Biochemist: The target is an Rrf2 family transcriptional regulator from the Parcubacteria group, and the binder is a 91-residue miniprotein.

Target sequence: MSFFGTISSKKHNSLRLIIQLAQSYTDKKPVSLSEISSEEGISIKYLEQLIMPFKRADIIKSQRGRSGGYIMIKDPKKISLKEIIWLINDSPSLAICLDKDYDKSCNYDHNCISKNIWGKIQKSMEGFLDKIYLSEILENK

Starting binder: GHHEEEEEELEEFLEAFEAVTDEYHDLFEFAFDLFFTAARQERRRRRRRRRGSTTTVNAENFFNIFKRFLKNMGEILKDLLDEFFKRLHHQ

Modelled complex:
């Protein structure tokens, strides 16, 4: 089980999509899916699927008109890596006993080393990722 | 017996240790993917806004993030080792 998950085409292509929109944030210039498709080699139909979580989270919006497309509306300085990972992967968990929907816990000993260690790892990674922002990857020094 | 319990504790520790290292490896791969995607796209866009923006794009930011990943990993591994020895000490 992996917290950041299997490297998948979904994950890789979602990053290529979101980074391209983030790099246009300061220009306030919409980027069409056709443009992204041409530059990244991702079909427009697939990009339409990949973009939906970011739309629902109000990170991007569609913009109509002559130069229509998609624009990032949330500042990359305020978008954490945790937020991105959660939108690409549905709230990953390192172990089943950390899953909120799991109704059977390890009830023989609440000091189970595996559950305690997994919980520490997950909490630490979540907290750490929540303090790294998308702008830090993009920002030029 | 007592020997068998120590073997179970060691196995649990090794599994946790491996899991920590695997997760940080995957986190590092994720960060690499972000960095190189951003760098490639930025090179394509640079022709318009630019000027003097030519230092290794985001490389310094990436290495700062990488250092933070390593520090965080070390803290977790230290906590894991401390917990393992506490359990051995009680057995």
């Amino acid at each position: 089980m992996s917290f950041f998950g299997t490297i998948s085409s979904k994950k890789h292509n979602s990053l290529r999509l979101i980074i391209q929109l983030a790099q246009s944030y300061t220009d306030k210039k919409p980027v069409s899916l056709s443009e992204i498709s041409s530059e990244e080699g991702i079909s427009i139909k697939y990009l339409e699927q990949l973009i939906m979580p970011f739309k629902r989270a109000d990170i991007i919006k569609s913009q109509r008109g002559r130069s229509g497309g998609y624009i990032m509306i949330k500042d990359p300085k305020k978008i954490s890596l945790k937020e991105i990972i959660w939108l690409i992967n549905d709230s990953p968990s390192l172990a089943i006993c950390l899953d909120k929907d799991y109704d059977k816990s390890c009830n023989y000993d609440h000091n189970c080393i595996s559950k305690n260690i997994w919980g520490k790892i997950q909490k630490s990674m979540e907290g750490f990722l929540d303090k790294i922002y998308l702008s830090e990857i993009l920002e030029n020094k | 017996g007592h020997h068998e319990e120590e073997e179970e504790e060691l196995e649990e520790f090794l599994e946790a240790f491996e899991a920590v290292t695997d997760e940080y490896h995957d986190l590092f791969e994720f960060a690499f993917d972000l960095f190189f995607t951003a760098a490639r796209q930025e090179r394509r866009r640079r022709r318009r806004r630019r000027r003097g923006s030519t230092t290794t794009v985001n490389a310094e930011n990436f290495f700062n993030i990488f250092k933070r990943f390593l520090k965080n990993m070390g803290e977790i591994l230290k906590d894991l080792l401390d917990e393992f020895f506490k359990r051995l000490h009680h057995q």

Where do they meet?

Structural biologist: Two binder helices lie across a largely helical site. It includes the target's hydrophobic L15, I117, W118, I121, M125 and F128, and its charged K11, R16, E40 and E136. All structures and binding effects here are computed estimates, untested by experiment.

Biochemist: What does V20A do in the binder's first helix?

Structural biologist: Computed binding goes down, so valine stays. V20 rests against target I121, and the mutant cannot be placed reliably. Alanine is probably too short to fill that space.

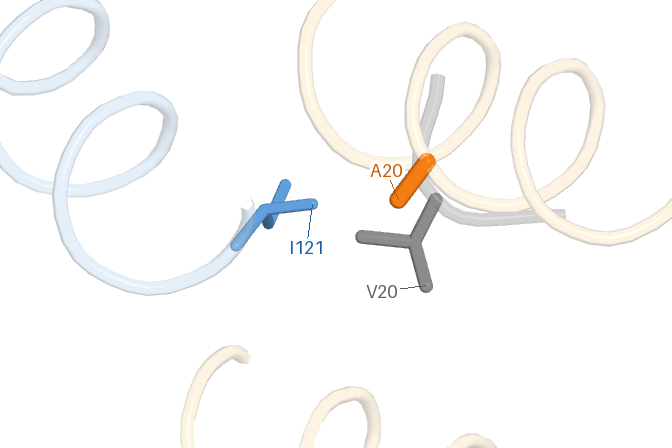
V20A near target I121, with the old side chain gray, the new one orange and target residues blue. Only one of the repeated predictions is pictured each time, with dashes for its possible hydrogen bonds; the text goes by what most predictions agree on, which may be fewer bonds.

Biochemist: And E12K+F30V+R40G+E83R, across both helices?

Structural biologist: That mutant is far less likely to bind, by the model. Originally, E12 and E83 touch target I113, F30 covers target L15 and I85, and R40 pairs with target E40. Losing the ring may cost packing, but without a dependable pose, no single mutation can be blamed.

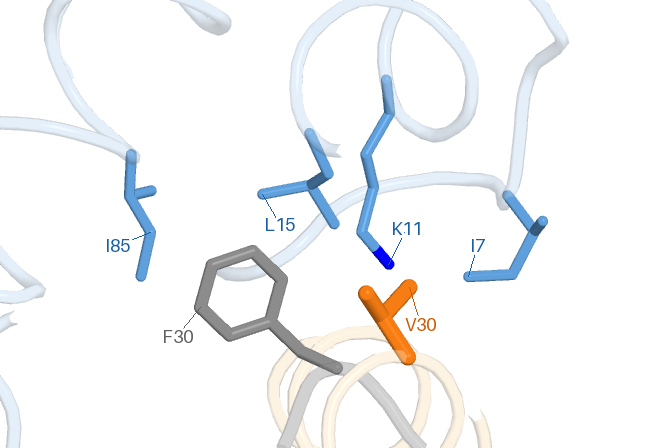
F30V overlaid on the earlier pose, with target I7, K11, L15 and I85.

Biochemist: What about L27Y, midway along the first helix?

Structural biologist: Computed binding holds level, and leucine stays. Tyrosine trades target F4 and F128 for F3, M125 and L129, apparently an even exchange of hydrophobic contacts.

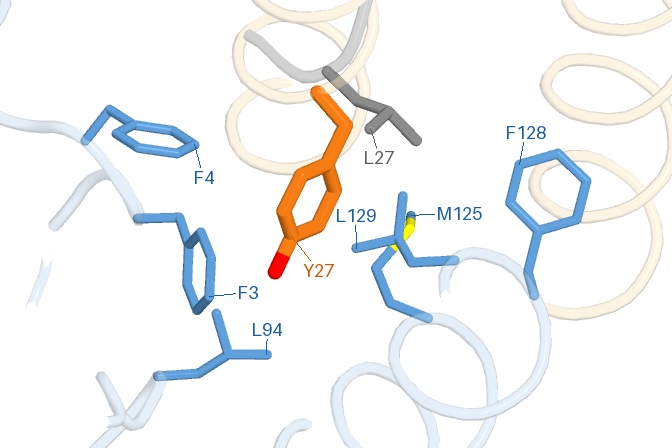
L27Y among target F3, F4, M125, F128 and L129.

Biochemist: And R40D, farther along?

Structural biologist: The modelled interface improves, making this the best design so far. Arginine pairs with target E40 but sits near the positive target R16. Aspartate makes no lasting contact, so relief of charge repulsion is the likely benefit. Binder A38 also gains contact with target I19.

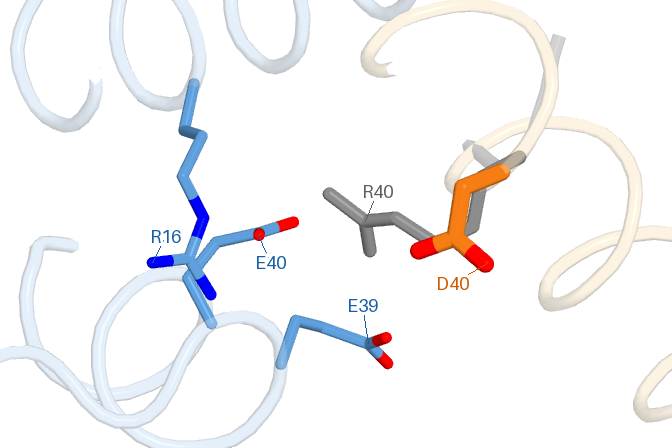
R40D beside target R16, E39 and E40.

Biochemist: What happens with E5R+A16L+F69I?

Structural biologist: Computed binding goes up, and all three carry forward. In the first helix, A16 touches only target W118, whereas leucine also reaches I117, plausibly filling a hydrophobic gap. In the second, I69 keeps target F128 but loses I132. Position 5 has no stable partner either way. The individual contributions are unresolved.

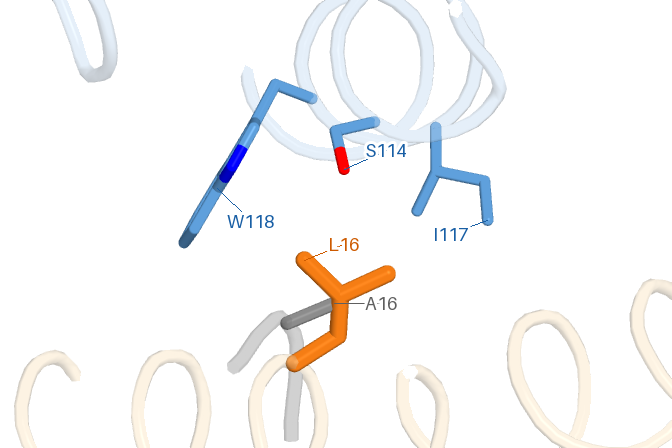
A16L with target S114, I117 and W118.

Biochemist: How does Y24F+D26E+S53M+N72K fare?

Structural biologist: It is more likely to bind, by the model, and becomes the best design so far. On the second helix, K72 keeps target F128 and adds a hydrogen bond to target S124, one possible source of the gain. On the first, F24 still meets target M125, while E26 keeps target F4 but loses G5. Loop residue 53 remains unengaged.

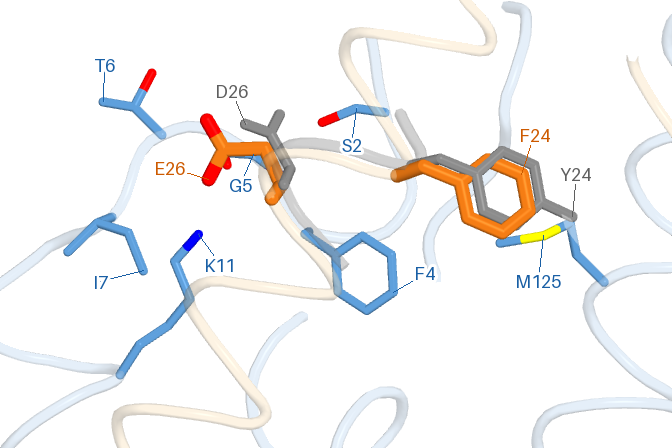
D26E and Y24F with target residues including F4, G5 and M125.

Biochemist: And F24Y+I65T+K72P?

Structural biologist: The modelled interface deteriorates. Residue 24 keeps target M125. In the second helix, I65 spans target I132, E136 and I137, whereas threonine reaches only I132. Proline loses the hydrogen bond to target S124 and may distort the helix. Either change could contribute.

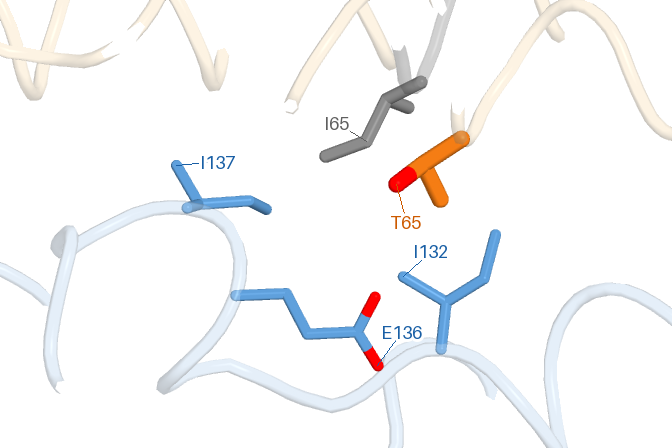
I65T near target I132, E136 and I137.

Biochemist: What about A19Y+I65S+R87I?

Structural biologist: Computed binding goes down sharply. In the first helix, Y19 keeps target W118 and adds hydrogen bonds to the target backbone at M1 and L94. In the second, S65 swaps its packing for a hydrogen bond to target E136, and residue 87 nearly loses target I113. The new polar contacts may not repay the lost packing.

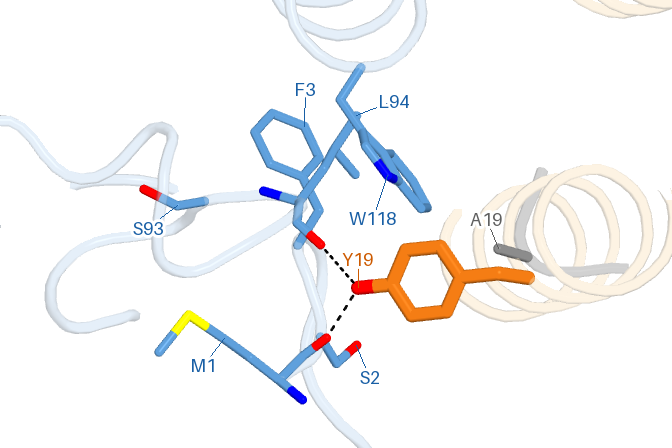
A19Y with target residues including M1, L94 and W118.

Biochemist: And E12Q+A19M+E23A+F30W, all in the first helix?

Structural biologist: The modelled interface improves, and this is now the best design so far. W30 keeps target L15 and I85, while its larger ring adds K11 and I88. Q12 retains a hydrogen bond to target S114 and adds packing against Y108 and I113. M19 stays on target W118, and A23 gives up target S2, F3 and L94. Binder D33 also gains a salt bridge to target K11. Broader packing may explain the group's gain.

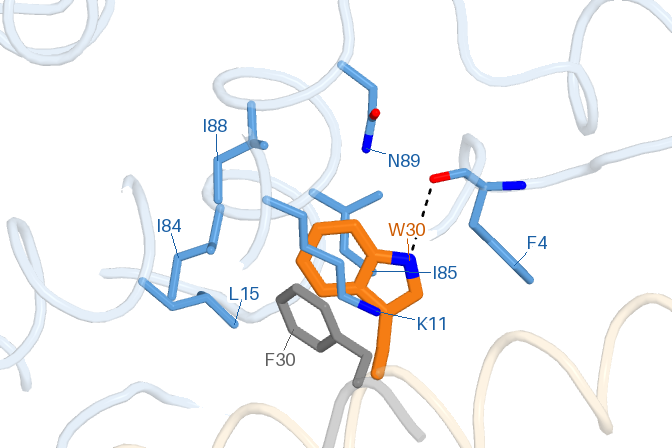
F30W with target residues including K11, L15, I85 and I88.

Biochemist: What does L27I do on that background?

Structural biologist: Computed binding is essentially unchanged, so leucine remains. Both side chains meet target L129, and isoleucine's extra contact with target L94 brings no evident benefit.

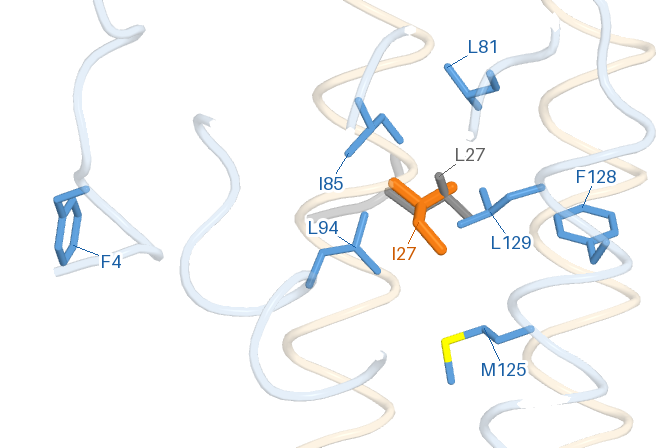
L27I with target residues including L94 and L129.

Biochemist: How about V20Y+N58H+N61T+I65R?

Structural biologist: By the model, it is much less likely to bind. Y20 still meets target I121, and loop residue H58 only grazes the target. In the second helix, T61 loses the hydrogen bond to target E136's backbone, while R65 loses target I132 and I137. A charged side chain probably suits that hydrophobic patch poorly.

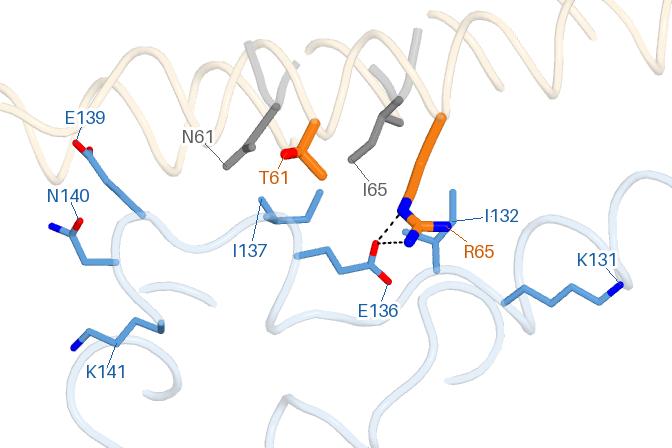
I65R and N61T with target residues including I132, E136 and I137.

Biochemist: And V20L+L34R+R68Y?

Structural biologist: The modelled interface deteriorates badly, and the binder sits differently. Residue 20 moves from target I121 to M125. First-helix residue 34 leaves target L15 and I137, pairing with target E40 near the like-charged R16. Second-helix Y68 keeps target F128 but loses arginine's salt bridge to target E136. The rearrangement obscures which loss matters most.

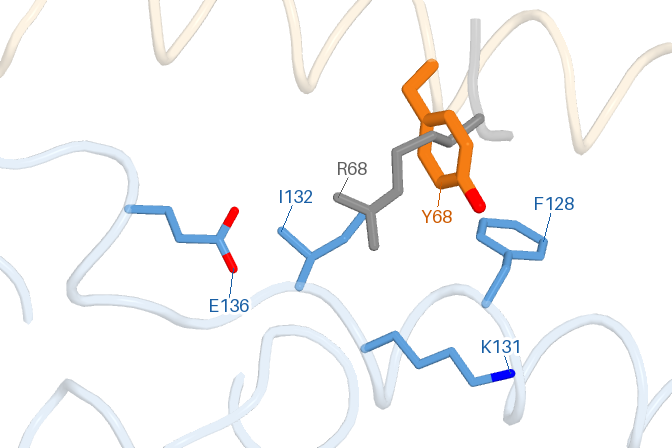
R68Y beside target F128, K131, I132 and E136.

Biochemist: What comes of Q12R+L27V+L80K+R87N?

Structural biologist: Computed binding goes down steeply, with a shifted pose. R12 loses target Y108, I113 and S114, and N87 also lets go of I113. V27 keeps target L129, while second-helix K80 lies against target I117 and I121. Releasing I113 from both helices may loosen this end of the interface.

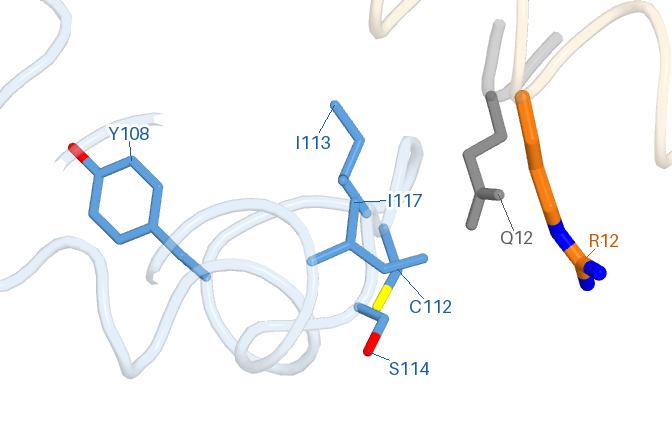
Q12R with target residues including Y108, I113 and S114.

Biochemist: And F35A, in the first helix?

Structural biologist: The modelled interface is about as good, and the mutation is not kept. Either side chain only brushes target I137, suggesting the ring contributes little.

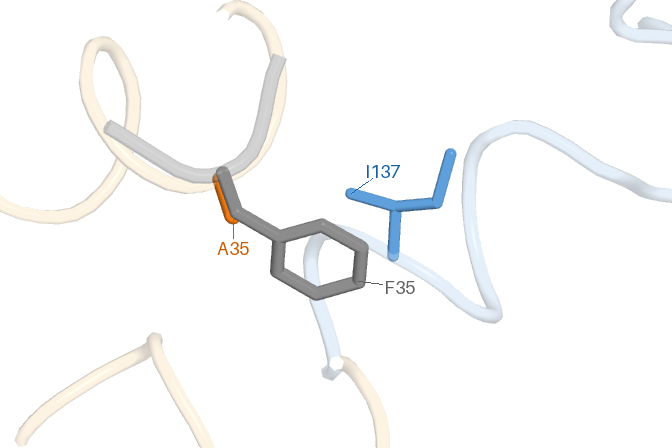
F35A near target I137.

Biochemist: What about R51K, in the loop?

Structural biologist: Computed binding hardly moves, and arginine stays. The charge is preserved, and neither residue has a persistent target contact.

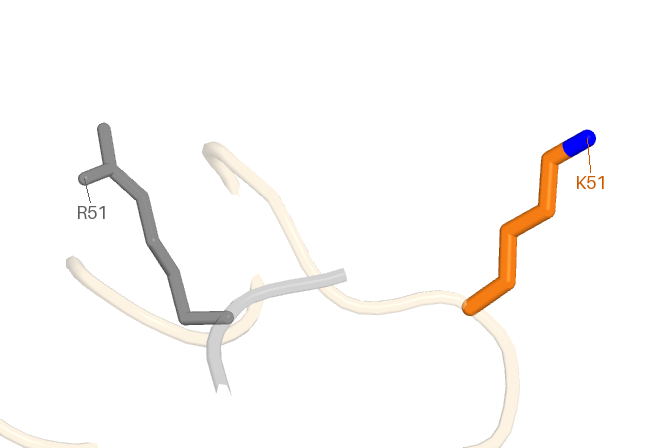
R51K with the old binder overlaid on the new pose and no target residue close enough to draw.

Biochemist: And L27F?

Structural biologist: This mutant is far less likely to bind, by the model. Phenylalanine keeps target L129 and adds F4, so the contacts do not explain the drop. Nor does size alone, since tyrosine is tolerated on the starting background.

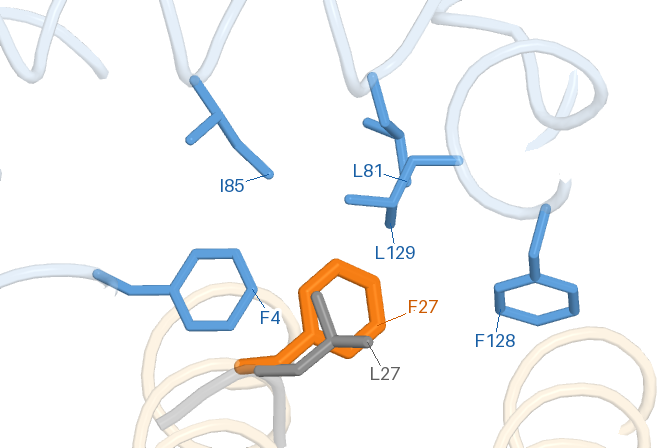
L27F among target F4, L81, I85, F128 and L129.

Biochemist: How does R5K+L16Y+A23Y fare in the first helix?

Structural biologist: The modelled interface deteriorates markedly, and the pose shifts. Residue 16 leaves target I117 and W118 for S114, while Y23 reaches target L94, W118 and M125, where alanine just skims M125. Position 5 stays unengaged. The two added rings may push the helix out of place.

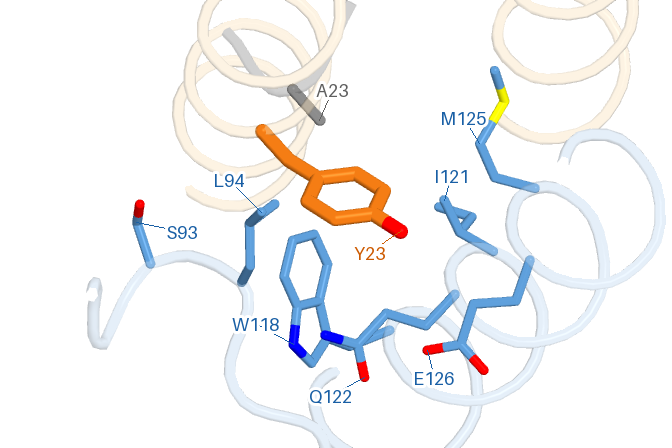
A23Y with target residues including L94, W118 and M125.

Biochemist: And D33L, on the same helix?

Structural biologist: Computed binding goes down. Leucine keeps target K11 and H12 and adds F4 and L15, but forfeits the salt bridge to K11. That charge pair seems worth more than the added packing.

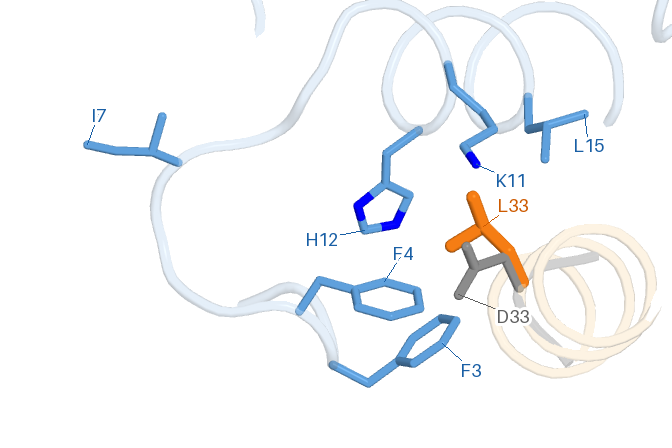
D33L with target residues including F4, K11, H12 and L15.

Biochemist: What about E26T+L34N+F35L+E83S?

Structural biologist: Binding is much less likely, by the model, and the pose changes. Residue 26, previously free, now meets target K11, H12 and L15, while the other three have no stable contacts. Losing L34's hydrophobic hold on target L15 and I137 may matter, as may losing E83's contact with target I117.

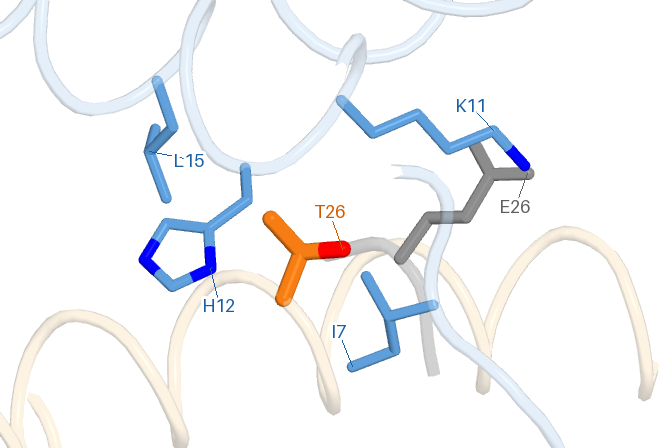
E26T with the old binder overlaid on the new pose, near target I7, K11, H12 and L15.

Biochemist: Which design is best overall?

Structural biologist: The one carrying E5R+E12Q+A16L+A19M+E23A+Y24F+D26E+F30W+R40D+S53M+F69I+N72K. Its computed binding is far above the starting design's, and its interface is confidently predicted.

Final binder: GHHEREEEELEQFLELFEMVTDAFHELFEWAFDLFFTAADQERRRRRRRRRGMTTTVNAENFFNIFKRILKKMGEILKDLLDEFFKRLHHQ

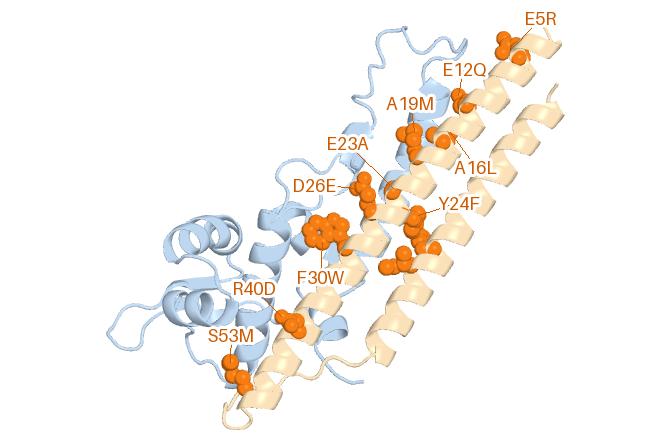
The final complex, with the target pale blue, the binder pale orange and side chains that differ from the start as orange spheres.

Biochemist: So what does this target want from a binder?

Structural biologist: The predictions favor a hydrophobic stripe along the first helix: L16 and M19 on target W118, V20 on target I121, F24 on target M125, leucine or isoleucine at 27 on target L129, and W30 and L34 around target L15. The second helix adds aliphatic I65, I69 and I76 against target I132, F128 and I121, respectively.

Around that core, they favor matched polar partners: Q12 with target S114, D33 with target K11, R68 with target E136 and K72 with target S124. At binder position 40, near target R16, aspartate is preferred to arginine.

Single mutants argue against alanine at 20, phenylalanine at 27 and leucine at 33. Combined mutants suggest, less certainly, avoiding polar or charged residues at 34 and 65, proline at 72, and tyrosines together at 16 and 23.